Q: The target is a bacterial glutamyl-tRNA amidotransferase.

Target sequence: MTNEELHAQMVAAMKAKDKTRLSIIRQVMTEVKNIEVNERRDVTEEDVNSMIKRLIKQTSETLEMSKQAGNNQERTDVLTQQVEILESLLPEQVSGDALVALIEKTIAEVGAESRKDMGRVMGALNAATGGNFDKAAAAKEVGARLS

Starting minibinder: SAFLDRLKRHIRYAISEAFLDRALSEDLTERHLRMFTKMSEHMIDAIHYLNHITYYGDATDDDYAALEKYGNLFMSDFNAFLPAVFGEGEEDIQ

Co-folded model of the target and the binder:
């Protein structure tokens, strides 16, 4: 998700009259802007995807607490919608056989030979996927190949 | 200060469910969508300079100038958006 695509999502939510989508998109934009102001640098696609992932985690935790409390179904429904919307902003995560194929290609492309090259391989995977891959699975598969 | 109090009141309303419900109930033109987008971008900038100045110990003169700049742009955009979308009689937040 690029920052320009994120802004287009706000316009789309307005056209669809989708208040819940508009609200959570503006929250993503707010978190992304924090990077530019506090870190004094331009925002990347990896930054946007990282903020969306962070919000998914935080919103899912709030959703679970709302479900356990069981005292406000409307709030639980809004939180459920917000998690679903946030997840829809990310492309499908690269996993399984597609991830293994990408790892093998990336190792070859960067010339990785040992575990000291793990960071270079993981960095290249981040660049190729916009950070949208199973990092735990990738670390295992890369580690197995560079051992 | 009067500037900060006015800015905070504009922000509070612009993010509210009441404002979003009103805005989304209208048949918004492409011009209205561009106005809303620009207003939202200036608001987000103003919020983040305000938060940076409030919570970080490294605020510079440029940070205060940016807050004033984007705060004024946001409030101007907001007060242009209201009558353009809701019609005459939607005046400035005081």
């Amino acid at each position: 998700m690029t920052n320009e695509e994120l802004h287009a999502q706000m316009v789309a939510a307005m056209k669809a009259k989708d208040k819940t989508r508009l609200s959570i998109i503006r929250q993503v934009m707010t978190e992304v802007k924090n990077i530019e102001v506090n870190e004094r640098r331009d925002v990347t696609e990896e930054d946007v995807n990282s903020m969306i992932k962070r919000l998914i985690k935080q919103t899912s935790e709030t959703l679970e607490m709302s479900k356990q409390a069981g005292n406000n179904q409307e709030r639980t429904d809004v939180l459920t919608q917000q998690v679903e919307i946030l997840e829809s902003l990310l492309p499908e995560q690269v996993s399984g056989d597609a991830l293994v194929a990408l790892i093998e290609k990336t190792i070859a492309e960067v010339g990785a030979e040992s575990r000291k090259d793990m960071g270079r391989v993981m960095g290249a995977l981040n660049a190729a996927t916009g950070g949208n891959f199973d990092k735990a699975a990738a670390a295992k598969e890369v580690g197995a190949r560079l051992s | 200060s009067a500037f900060l109090d006015r800015l905070k009141r504009h922000i509070r309303y612009a993010i509210s469910e009441a404002f979003l419900d009103r805005a989304l109930s209208e048949d918004l033109t492409e011009r209205h969508l561009r106005m809303f987008t620009k207003m939202s971008e200036h608001m987000i900038d103003a919020i983040h300079y305000l938060n940076h100045i409030t919570y970080y110990g490294d605020a510079t003169d440029d940070d205060y100038a940016a807050l004033e700049k984007y705060g004024n742009l946001f409030m101007s955009d907001f007060n242009a958006f209201l009558p353009a979308v809701f019609g005459e009689g939607e005046e400035d937040i005081q």

A: Every structure and outcome here is a computed prediction, with no laboratory measurement behind it.

Q: What does Phe36Tyr do in the binder's third helix?

A: It is predicted to be neutral, so the starting design remains the template, the best design so far and the basis for the next edit. Either ring rests against target Met14 and Leu22. Tyrosine adds a hydrogen bond to target Arg26, but binder Ala14 loses its backbone bond to that arginine, so the changes may cancel.

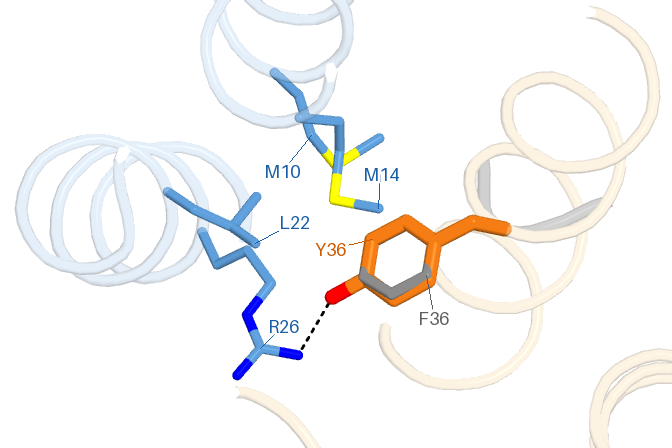
Phe36Tyr beside target Met10, Met14, Leu22 and Arg26, with the old side chain gray, the new one orange and target residues blue. Here and below, any dashes link polar atoms that lie close in one sampled model; the discussion ignores those that don't recur across predictions.

Q: And Asp21Tyr, in the second helix?

A: Predicted affinity falls sharply. Asp21 lies against target Lys19 and forms a salt bridge with it. The variant cannot be placed reliably on the target, so its contacts are unknown, but trading that charge for a bulky ring is a plausible cause.

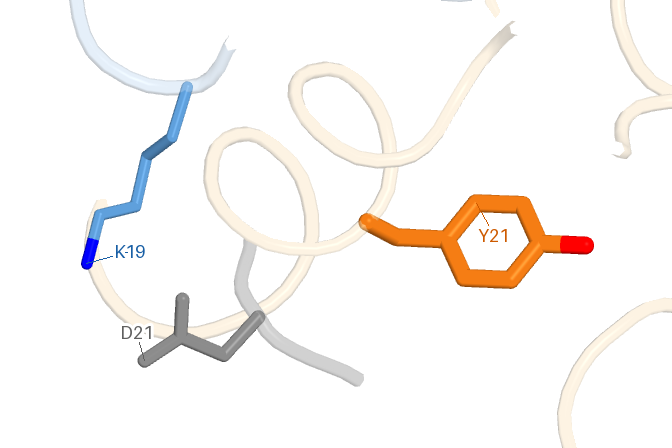
Asp21Tyr near target Lys19, with the variant laid onto the template's pose.

Q: What about Glu26Ile, in the loop after that helix?

A: It is predicted to be harmless. Both residues hydrogen-bond to target Lys17 through the backbone, which probably explains why the side chain matters little.

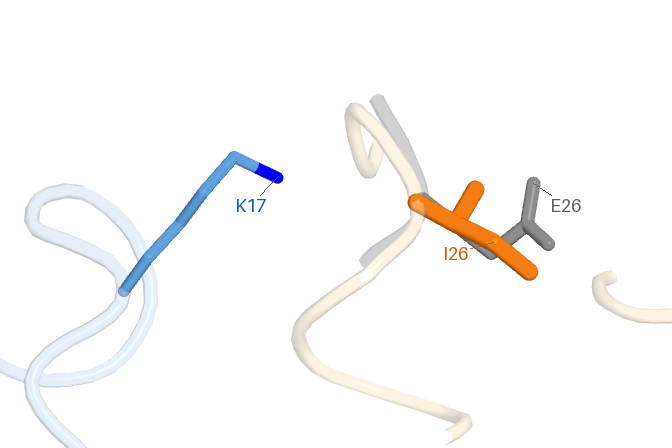
Glu26Ile beside target Lys17.

Q: How does Asp45Glu fare in the third helix?

A: Predicted affinity hardly moves. The longer acid keeps the salt bridge to target Lys33, though it no longer nestles against that residue. Binder Glu17 also loses its packing against target Lys19, apparently at little cost.

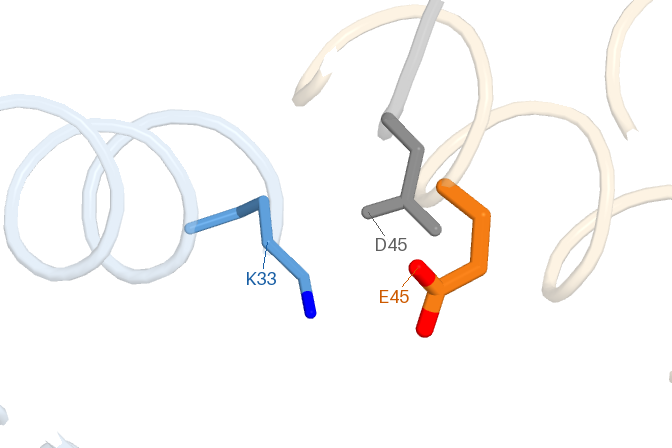
Asp45Glu beside target Lys33.

Q: And Glu30Gly, earlier in that helix?

A: This edit is predicted to be deleterious. Glu30 forms a salt bridge with target Lys15, which glycine cannot do, and glycine also tends to loosen helices. Either could contribute, though the variant's modelled position is too uncertain to tell.

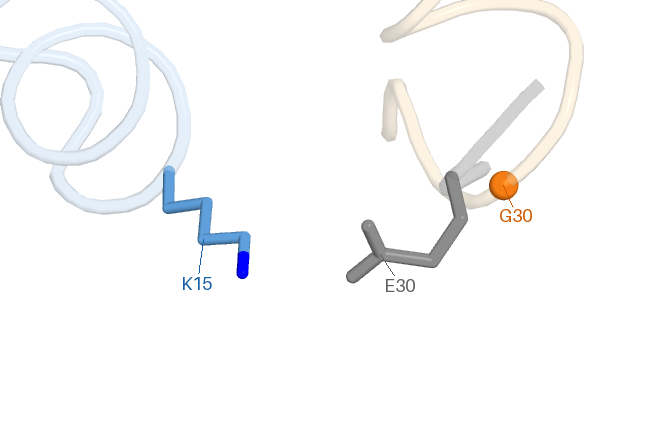
Glu30Gly with target Lys15.

Q: What comes of Ser25Thr, in the second helix?

A: It is predicted to be neutral. Both small side chains only graze target Lys17. Elsewhere, binder His52 loses contact with target Val37, with no evident penalty.

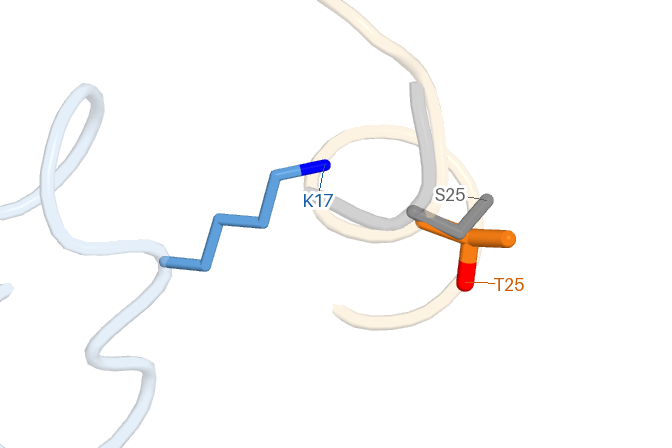
Ser25Thr beside target Lys17.

Q: And next door, Leu24Tyr?

A: Predicted affinity stays about level. Leu24 sits among target Met14, Lys17, Lys19 and Leu22. Tyrosine keeps both lysine contacts and the backbone bond to Lys17, but exchanges packing against Met14 and Leu22 for a hydrogen bond to Met14's backbone. Binder Ser40 also replaces Ala14 in bonding to target Arg26, and binder Thr37 leaves target Met10. The gains and losses seem to balance.

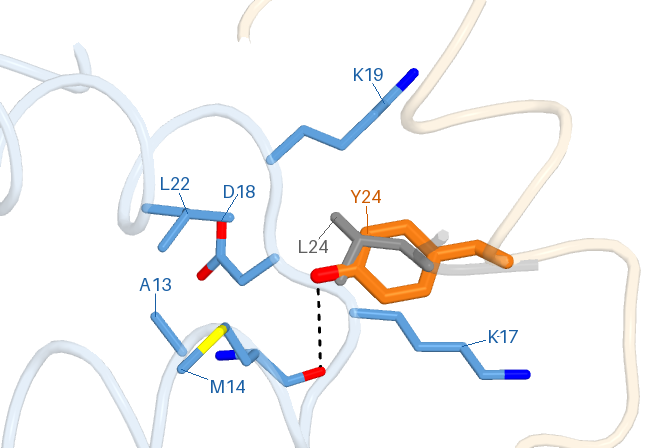
Leu24Tyr among target Met14, Lys17, Lys19 and Leu22.

Q: Back at binder position 36, what does Phe36Gln do?

A: It is predicted to be harmless, and the template is still the starting design. Glutamine touches target Met14 but gives up Leu22. Again binder Ser40 takes over from Ala14 in bonding to target Arg26, while binder Leu24 stops packing against target Lys17. An aromatic ring appears dispensable here.

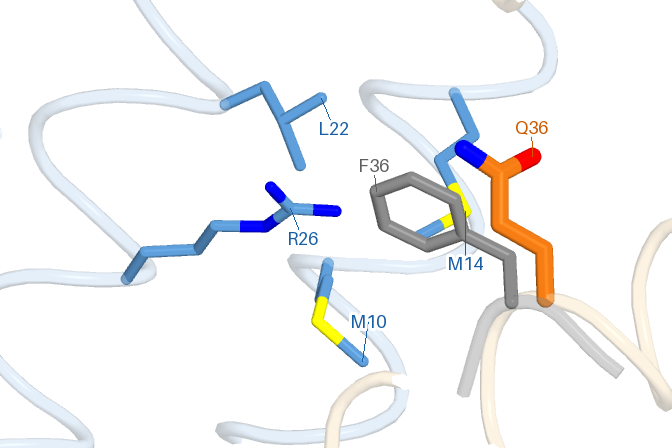
Phe36Gln with target Met10, Met14, Leu22 and Arg26.

Q: What about Ile15Lys, in the first helix?

A: It is predicted to be beneficial, and this variant becomes the template. Both residues merely brush target Arg26, so the contacts do not explain the gain.

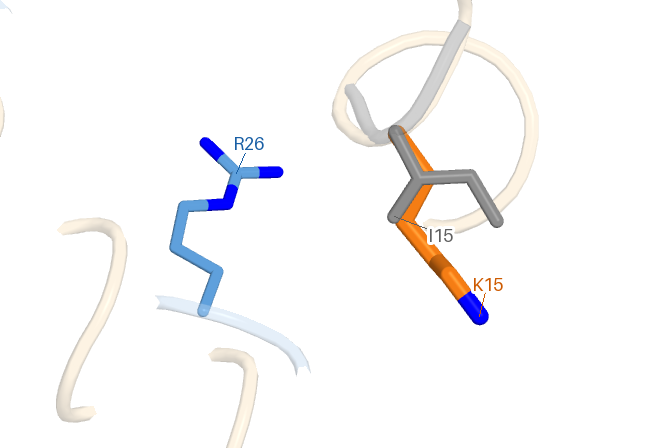
Ile15Lys near target Arg26.

Q: With Lys15 in the binder, how does Asp21Ile fare?

A: It is predicted to destabilize the complex and is not kept. Isoleucine still leans on target Lys19, but the salt bridge is gone, and binder Phe36 loses a contact with target Arg26. Touching the lysine seems a poor substitute for pairing with its charge.

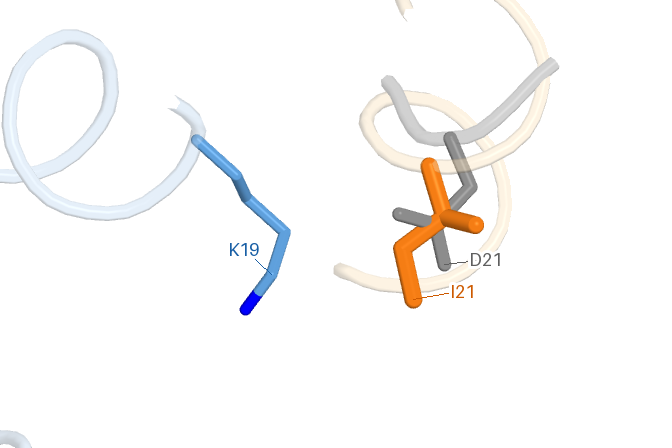
Asp21Ile beside target Lys19.

Q: And Leu33Trp, in the third helix?

A: Predicted affinity falls steeply. Leu33 fits against target Met14 and Lys15, whereas the variant has no dependable bound arrangement. Tryptophan's double ring may be too large for the space.

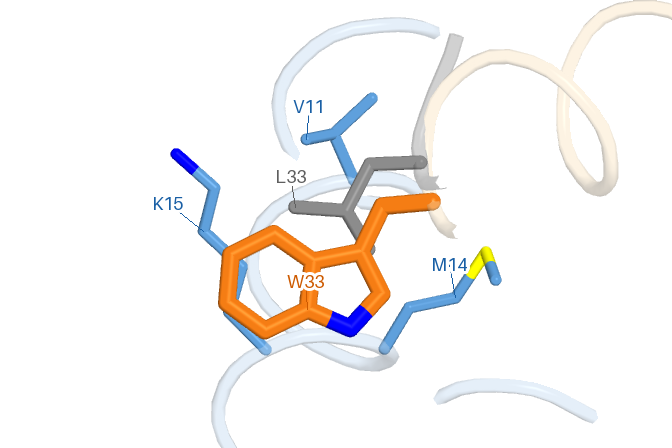
Leu33Trp with target Val11, Met14 and Lys15.

Q: What does Asp21Trp do?

A: It is predicted to be very harmful. The acid that pairs with target Lys19 is removed, and the binder's placement becomes uncertain. Tyrosine, isoleucine and tryptophan all sacrifice that charge, and the two aromatics fare worst, suggesting that bulk adds a further cost.

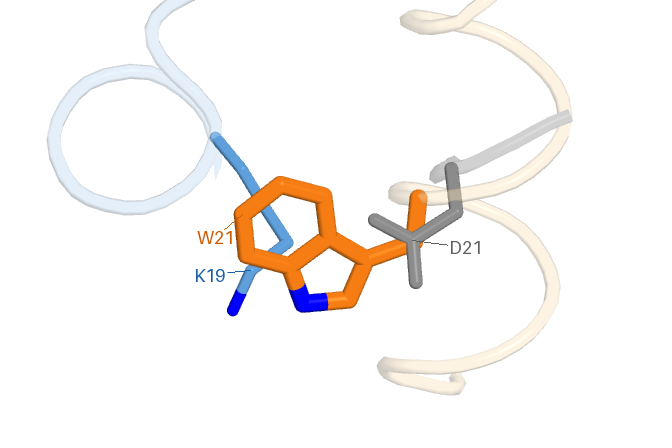
Asp21Trp with target Lys19.

Q: How about its neighbour, Leu20Arg?

A: This edit is predicted to destabilize the complex greatly. Leu20 lies along target Lys19, whose hydrocarbon stem suits a nonpolar partner. No trustworthy arrangement emerges for the variant, but arginine would bring positive charge near target Lys19 and Arg26, so repulsion is a reasonable guess.

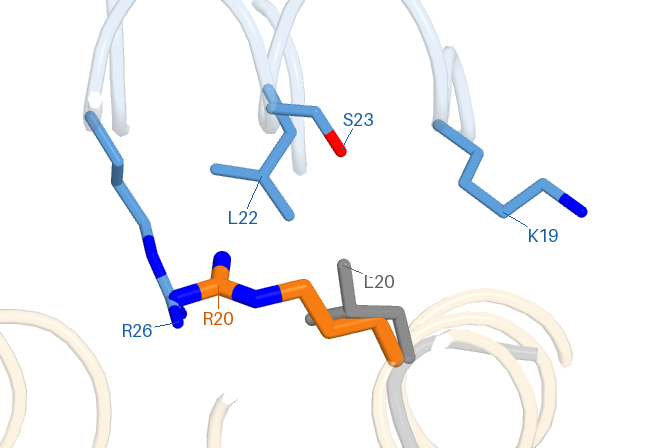
Leu20Arg near target Lys19, Leu22, Ser23 and Arg26, with the variant laid onto the template's pose.

Q: What happens with Leu33Ile?

A: Predicted affinity rises, and the edit joins Ile15Lys in the template. Isoleucine keeps the contacts with target Met14 and Lys15 and also reaches Val11. It is the same size as leucine but branches differently, which may fit this nonpolar patch better without tryptophan's bulk.

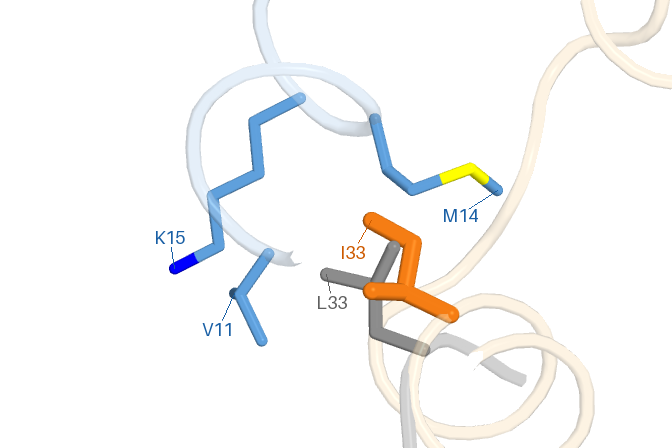
Leu33Ile with target Val11, Met14 and Lys15.

Q: And His48Ala, further along the third helix?

A: It is predicted to be very helpful and enters the template. His48 presses against target Thr30, Lys33 and Val37, and hydrogen-bonds to Asn34 and the backbone of Thr30. Alanine keeps only the contacts with Lys33 and Val37, so the contacts alone do not account for the gain. Perhaps histidine crowds the interface, or its bonds fail to repay the cost of shedding water. Alanine also favors a helix.

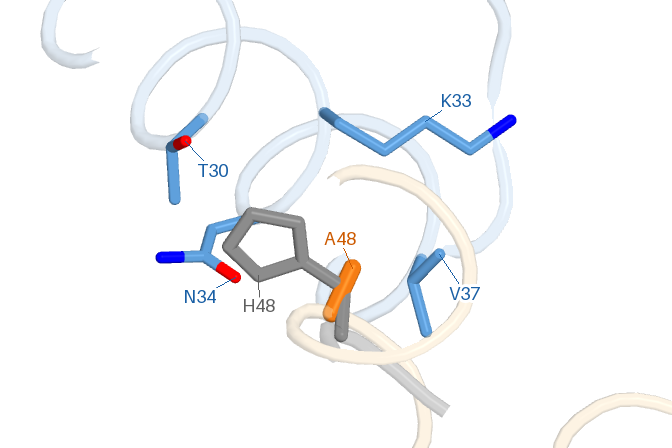
His48Ala with target Thr30, Lys33, Asn34 and Val37.

Q: Which design comes out best overall?

A: The one carrying Ile15Lys, Leu33Ile and His48Ala. Its predicted affinity is far above that of the starting design, and its interface is modelled with confidence.

Its sequence: SAFLDRLKRHIRYAKSEAFLDRALSEDLTERHIRMFTKMSEHMIDAIAYLNHITYYGDATDDDYAALEKYGNLFMSDFNAFLPAVFGEGEEDIQ

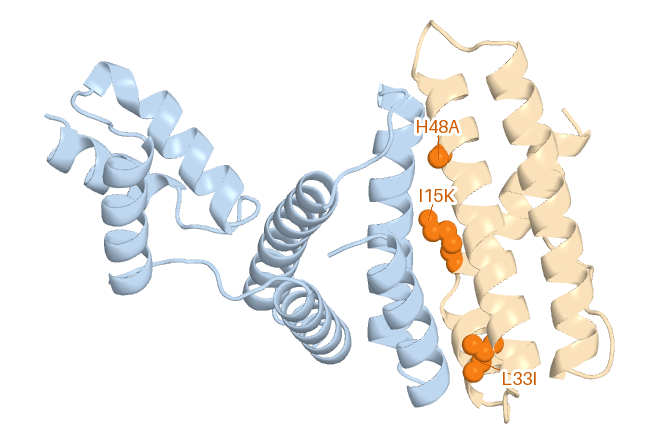
The whole final complex, with the target pale blue, the binder pale orange and the side chains from Ile15Lys, Leu33Ile and His48Ala as orange spheres.

Q: So what does this target want from a binder?

A: The predictions favor acids facing the target's lysines, around a core of modestly sized nonpolar side chains. The clearest cases for an acid are binder Asp21, opposite target Lys19, and binder Glu30, opposite target Lys15. At binder position 45, either acid serves for target Lys33.

For packing, they favor leucine at binder position 20, isoleucine at 33 against target Val11, Met14 and Lys15, and a small alanine at 48 against target Lys33 and Val37. Lysine is preferred to isoleucine at binder position 15, for unclear reasons, while positions 24, 25, 26 and 36 tolerate the replacements tried.

In the best design, binder Ile44 also meets target Met29, Thr30 and Lys33, binder His52 and Tyr56 hydrogen-bond to target Asn38, and binder Asp58 and Asp63 pair with target Arg40, though no variant tests these positions.

On the binder, the predictions argue against uncharged, bulky residues at 21, glycine at 30, arginine at 20, tryptophan at 33, and keeping histidine at 48 just for its hydrogen bonds.